Target sequence, a glutaredoxin family protein: MGHIIFYTQPNCSLCDDAKLQISFAQEDINIKVTEVNIQQDDVLNELYCLSVPVLIDKDTGETIQEGNIDFVTIINFFESKYE

Starting binder sequence, a nanobody (VHH): DVQLVESGGGLVQPGGSLRLSCAASGFLDFLLQMGWFRQAPGKEREFIGAIDLFNGRTFYAVSVKGRFTISRDNSKNTLYLQMNSLRPEDTAVYYCAASVSYNEPERNYNYWGQGTLVTVSS

In silico complex, binder last:
Amino acid sequence: MGHIIFYTQPNCSLCDDAKLQISFAQEDINIKVTEVNIQQDDVLNELYCLSVPVLIDKDTGETIQEGNIDFVTIINFFESKYE
Amino acid sequence: DVQLVESGGGLVQPGGSLRLSCAASGFLDFLLQMGWFRQAPGKEREFIGAIDLFNGRTFYAVSVKGRFTISRDNSKNTLYLQMNSLRPEDTAVYYCAASVSYNEPERNYNYWGQGTLVTVSS
Repeated sequence: MGHIIFYTQPNCSLCDDAKLQISFAQEDINIKVTEVNIQQDDVLNELYCLSVPVLIDKDTGETIQEGNIDFVTIINFFESKYE
Repeated sequence: DVQLVESGGGLVQPGGSLRLSCAASGFLDFLLQMGWFRQAPGKEREFIGAIDLFNGRTFYAVSVKGRFTISRDNSKNTLYLQMNSLRPEDTAVYYCAASVSYNEPERNYNYWGQGTLVTVSS
């Protein structure tokens, strides 16, 4: 099972699109998502406010994708790790 | 919001032992690494050691390797620093820190505690 940290914020159309793309990936692969609203933490907001949405692999710390998120990239990332 | 609170500091004789605790609170699921630092009066902050939160791998500065051990509770909310064979040069304020990355365990920590004083005196 893969784990994603999903850095997001409200009133963010790219973040809304990313949430949908993550749900598409979850139809094909088993992944857990920890959604983190960066506006609830000043450190996270400074780090990510210009980058969200950002997907991080929790197990390795690698960035999966940021900005324009597509479910194929998510699936390919985790399939390469399991093979 | 992440908060880190150190405890367990105090006065100890050379050759003695002390265990420091770092209580972490808030939403912690995005943290990837935690570490210990120290700062003696008038000196730069010094890295002590770190632990990767996903696999438990530990890293230590040469100055403390073999004497200090980093560990965690099964709950993953508390980080420990066991300090053995303490020396006067270990006297410092000890800080717990946490990071959203594990690129370089000696650097790039995003959250810091306020510190706990350890004094080693003969």

Residues are numbered sequentially along each chain, not by an antibody scheme. All structures and outcomes here are computed rather than measured, and real binding may differ.

The site spans the target's strands (around I5, Y7 and V36), a helix (V43, L44, L47, Y48) with nearby D41, and a loop from K58 to G61. In the starting binder, F27 and F30 lie against the strands, and Y111 meets target D41 and V43. Binder D29, L32, F54 and Y102 line the loop. Every swap below is in the binder.

The first mutant combines D29→G in CDR1, F54→Y in CDR2 and N110→R in CDR3. D29 makes a backbone hydrogen bond to target K58, F54 rests on target D59, and N110 grazes target V43 and L47. The swaps are predicted to render the binder neither more nor less potent, so the start remains the running best. G29 and Y54 preserve the old contacts, suggesting that the bond at 29 needs no side chain. R110 packs against V43 and L47 and forms a salt bridge with target E46, without net benefit.

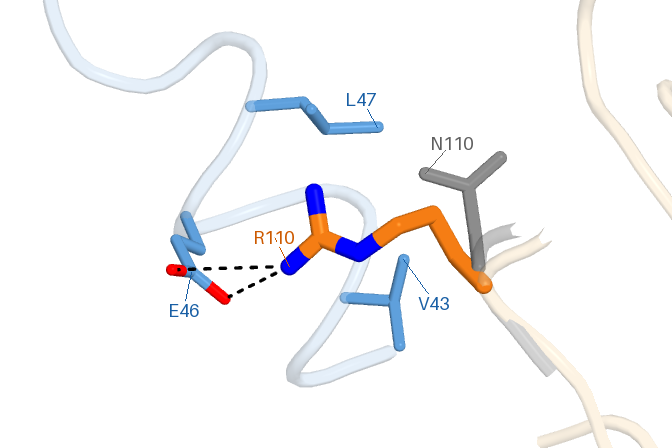
N110→R, with the old side chain in gray, the new one in orange, and target V43, E46 and L47 in blue. Throughout, dashed lines are the polar contacts of just the one model drawn; the discussion ignores those that don't recur across predictions.

The next mutant pairs F30→Y with V100→P. F30, in CDR1, sits on target I5, Y7, V36 and L44, while V100, in CDR3, brushes target Y7, L44, L47 and Y48. The computed call is no difference, and neither swap is kept. Y30 covers the same hydrophobic patch and adds a hydrogen bond to target D41, while P100 leans on L44. The swaps may each be neutral or may offset one another.

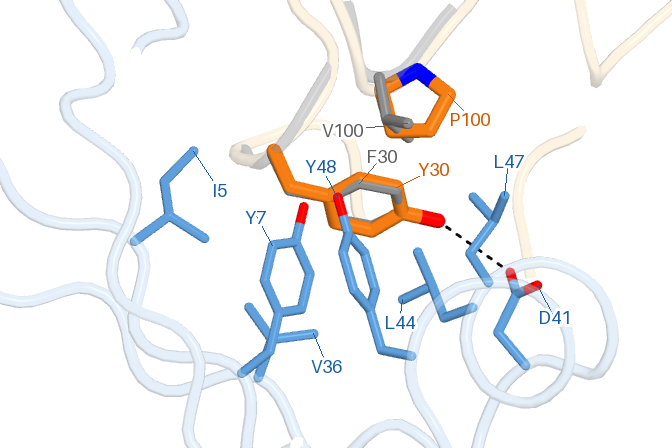
F30→Y and V100→P beside target I5, Y7, V36, D41 and L44.

F30→L and V100→H replace the same two residues over that patch. According to the structural model, the pair greatly decreases binding, and it is dropped. No reliable bound arrangement emerges. Leucine may cover the patch less fully than a ring, or the more polar histidine may suit its surroundings poorly.

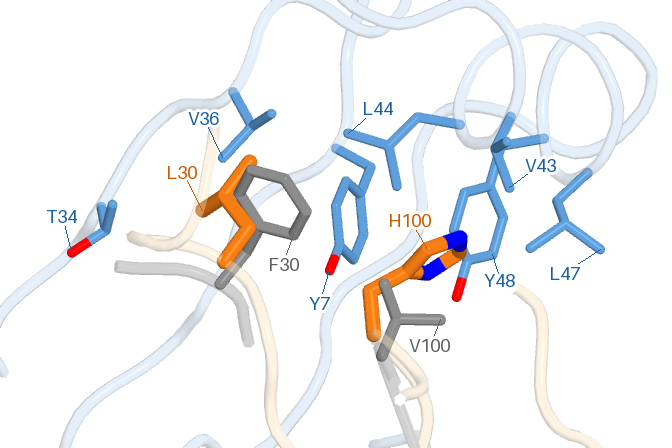
F30→L and V100→H near target Y7, V36, L44, L47 and Y48.

L32→F alters a CDR1 residue lying against target K58, and E106→G a CDR3 residue with no stable target contact. Together they leave predicted potency about the same and are not retained. F32 reaches target I5, I56 and G61 as well as K58, while G106 stays uninvolved. A larger hydrophobic group appears to fit at 32, though its extra contacts bring no evident gain.

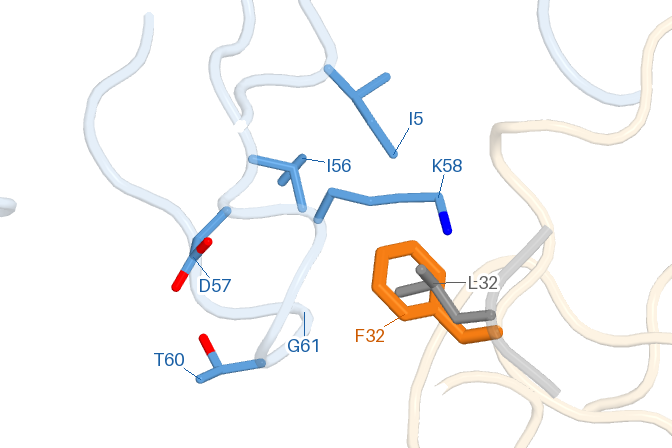
L32→F among target I5, I56, K58 and G61.

Another mutant carries F27→Y, D29→E and Y111→V. F27 touches target T34 and V36, D29 has its backbone bond to target K58, and Y111, in CDR3, hydrogen-bonds to target D41 while packing against it and V43. The predicted call is far worse, and the start stands. The binder cannot be placed with confidence. Valine lacks both the reach and the hydroxyl of Y111, a plausible cause, although the other swaps may contribute.

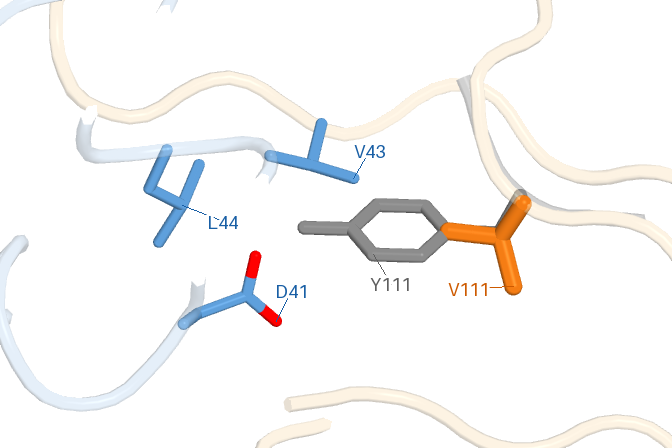
Y111→V, laid onto the earlier design's pose, with target D41, V43 and L44.

Y102→H and P105→E both fall in CDR3, where Y102 lies on target T60 and G61 and P105 has no lasting contact. In the model, these swaps greatly increase binding, and the mutant becomes the running best. H102 keeps T60 and hydrogen-bonds to the backbone of target D59, while E105 finds no steady partner. Elsewhere, binder L31 gains a backbone hydrogen bond to target K58, and binder F54 gains target H3 and K58. A smaller hydrogen-bond donor at 102 may let the binder settle against the loop, but removing the proline could also matter.

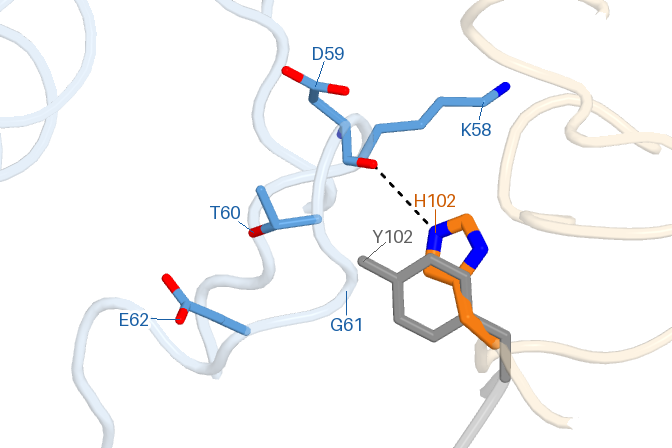
Y102→H beside target K58, D59, T60, G61 and E62.

On this new background, L32→R and H102→N change the residues touching target K58 and target D59 and T60, respectively. They are expected to render the binder far less potent and are discarded. The prediction yields no dependable complex. Arginine may be repelled by K58, and asparagine may be too short to stand in for histidine.

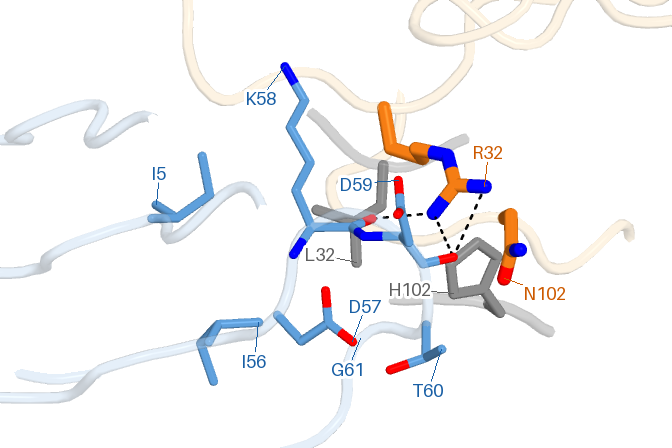
L32→R and H102→N with target I5, I56, K58, D59 and T60.

N103→G, E106→Y and N108→D replace CDR3 residues that have no persistent contact with the target. The computed call is better, and all three enter the running best. The new residues make no steady contact either, so the contacts do not explain the gain.

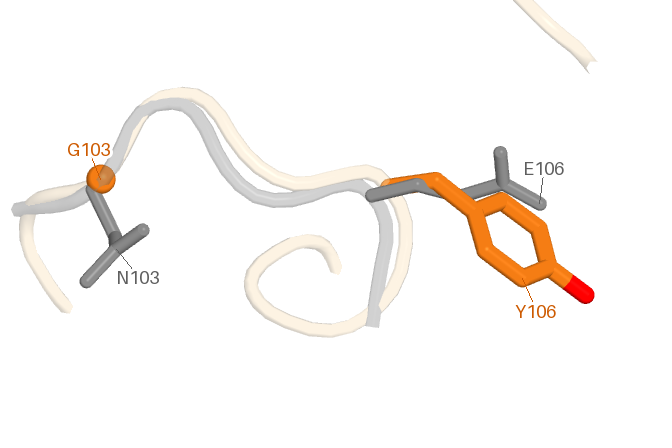
N103→G and E106→Y, with no target residue close enough to be drawn.

F30→Y is next paired with H102→K. F30 occupies the hydrophobic patch, and H102 at this stage only rests on target T60. According to the structural model, the pair increases binding, and both swaps are carried forward. Y30 retains the patch and hydrogen-bonds to target D41, while K102 bonds to the backbone of target D59 and lies along T60 and G61. Either bond could help, although Y30 gives no net gain in its earlier pairing with P100.

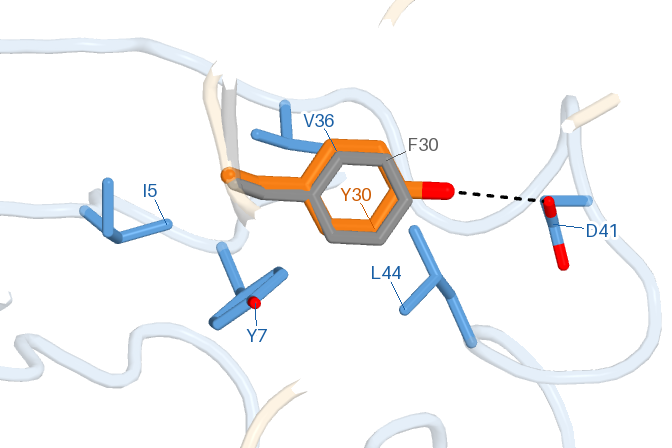
F30→Y against target I5, Y7, V36, D41 and L44.

The following mutant combines L32→Q, K102→Y and E104→T. L32 touches target K58, K102 engages target D59 through G61, and E104 has no regular partner. The swaps render the binder far less potent in the prediction, and none is kept. With no trustworthy pose, the cause is uncertain, but a polar residue at 32 and the loss of the lysine could both loosen the hold on the loop.

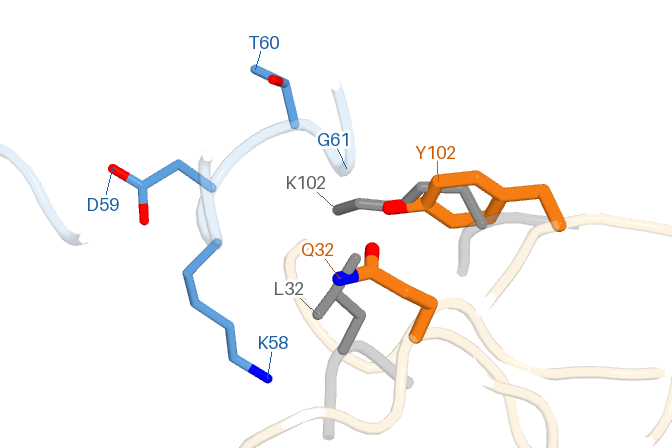
K102→Y and L32→Q beside target K58, D59, T60 and G61.

D52→Y and N55→S in CDR2 accompany K102→F. D52 only skims target D59, N55 has no stable contact, and K102 bonds to the D59 backbone. The modelled call is far worse, leaving the running best unchanged. F102 still rests on target T60 and G61, but its side chain cannot donate the hydrogen bond, and neither Y52 nor S55 engages the target. Binder L31 loses its bond to target K58, and binder F54 loses target H3. Packing alone at 102 seems a poor substitute, though the CDR2 swaps may share responsibility.

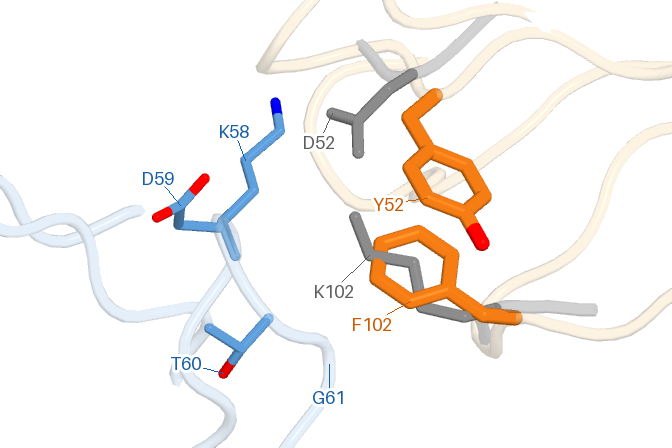
K102→F and D52→Y near target K58, D59, T60 and G61.

Y30→W, V100→I and N110→L come together. Y30 holds the patch and target D41, V100 lightly touches the patch's helical side, and N110 now lies against target V43. The model has these swaps sharply decreasing binding, and they are set aside. W30 keeps target I5, V36 and L44 but loses Y7 and the D41 bond. I100 packs against target L44 and Y48, and L110 stays on V43. Binder K102 gains a bond to the target's K58 backbone but leaves G61. Added bulk at 30 and 100 may disturb the fit.

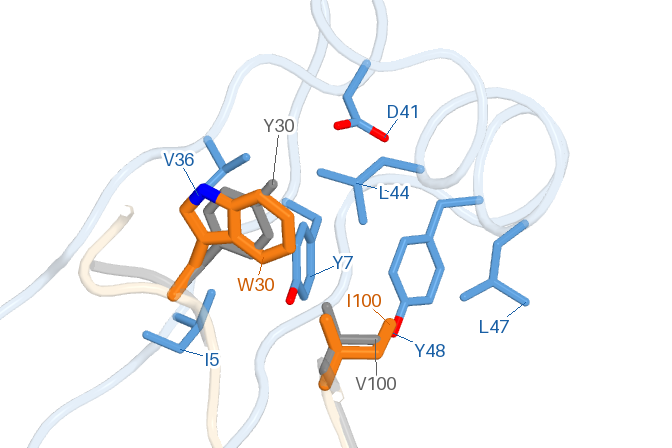
Y30→W and V100→I with target I5, Y7, V36, D41, L44 and Y48.

Y30→V and Y111→F replace both tyrosines that hydrogen-bond to target D41. They are predicted to make the binder far less potent and are not adopted. V30 reaches only target Y7 and V36, and F111 lies on target V43 and L44. Binder V2 gains a backbone bond to D41 and binder N110 meets target L47, but binder L31 and F54 lose K58, and F54 also loses target H3. Reduced coverage of the patch and the missing hydroxyls are likely contributors.

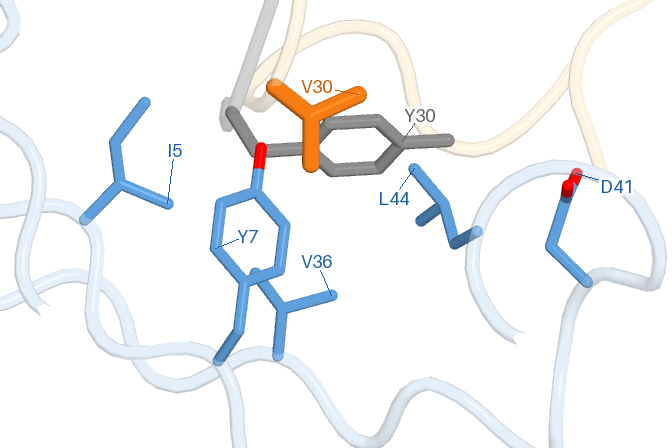
Y30→V facing target I5, Y7, V36, D41 and L44.

Y111→F is also tested with F27→Y and L53→Y. Y111 bonds to target D41, F27 rests on target T34, and L53, in CDR2, grazes target K58. The computed call is far worse, so the running best stands. F111 keeps its packing against target D41 and V43 without the hydrogen bond, Y27 only brushes the strand, and Y53 has no steady contact. Binder Y30 loses target Y7, and binder L31 its bond to K58. The hydroxyl at 111 may matter, but no mutant isolates it.

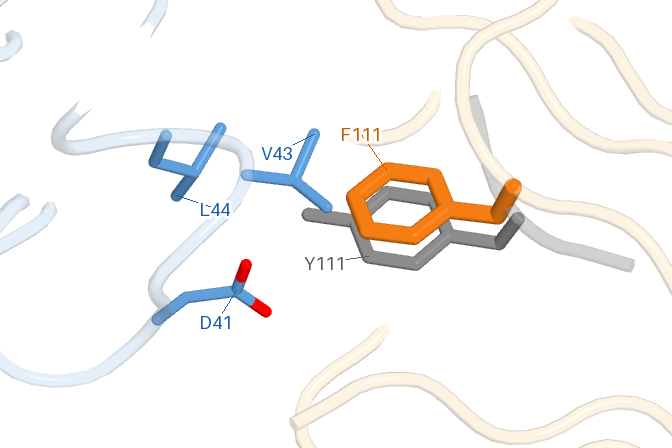
Y111→F beside target D41, V43 and L44.

V100→P and Y109→F alter CDR3, where V100 skims target Y7, L44, L47 and Y48 and Y109 has no consistent contact. According to the structural model, the pair decreases binding, and it is not kept. P100 retains the light contacts except Y48, F109 remains unengaged, and binder K102 loses target G61. Proline may constrain CDR3 unfavorably, which could also have masked a benefit of Y30 earlier.

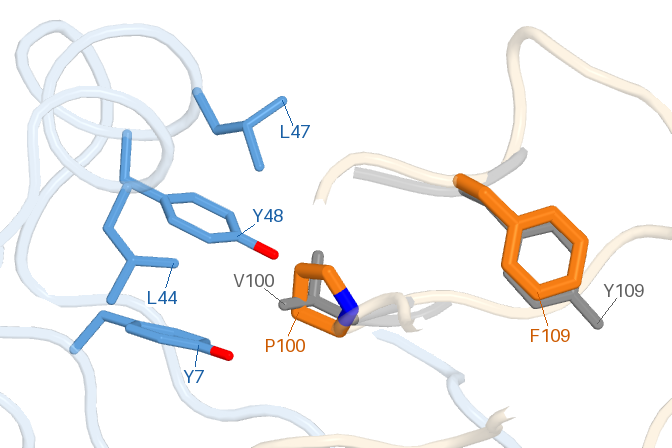
V100→P and Y109→F with target Y7, L44, L47 and Y48.

L32→D and V100→W change the leucine against target K58 and the valine beside the target's helix. They are expected to render the binder far less potent, and both are dropped. No convincing bound structure results. Aspartate gives up nonpolar packing despite its charge complementing K58, and tryptophan may be too large for position 100.

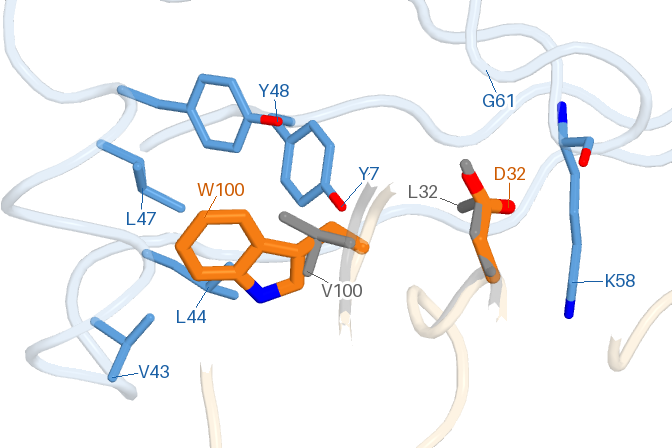
V100→W and L32→D, laid onto the earlier design's pose, with target Y7, L44, L47, Y48 and K58.

The overall best design carries F30→Y, Y102→K, N103→G, P105→E, E106→Y and N108→D. It is predicted to bind far better than the start, with a confidently modelled interface.

Its sequence is: DVQLVESGGGLVQPGGSLRLSCAASGFLDYLLQMGWFRQAPGKEREFIGAIDLFNGRTFYAVSVKGRFTISRDNSKNTLYLQMNSLRPEDTAVYYCAASVSKGEEYRDYNYWGQGTLVTVSS

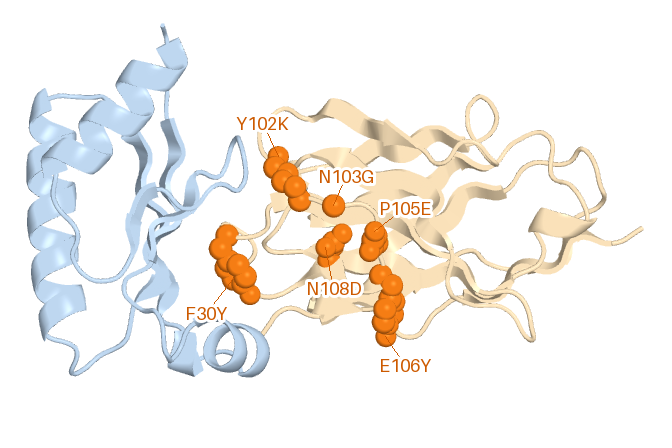
The final complex, with the target in pale blue, the binder in pale orange and side chains that differ from the start as orange spheres.

The predictions favor a binder that covers the target's hydrophobic patch while holding D41 and the K58–G61 loop, although every preference is inferred from combined swaps. Binder position 30 suits phenylalanine or tyrosine over target I5, Y7, V36 and L44, and tyrosines at 30 and 111 can both bond to D41. Along the loop, the favored residues are lysine or histidine at 102, able to bond to the target's D59 backbone, leucine or phenylalanine at 32, and an aromatic at 54, supported by backbone bonds from 29 and 31. Binder F27 and V100 are best retained. The predictions argue against aliphatic residues or tryptophan at 30, polar or charged residues at 32, larger residues at 100, phenylalanine, tyrosine or asparagine at 102, and loss of the tyrosine at 111.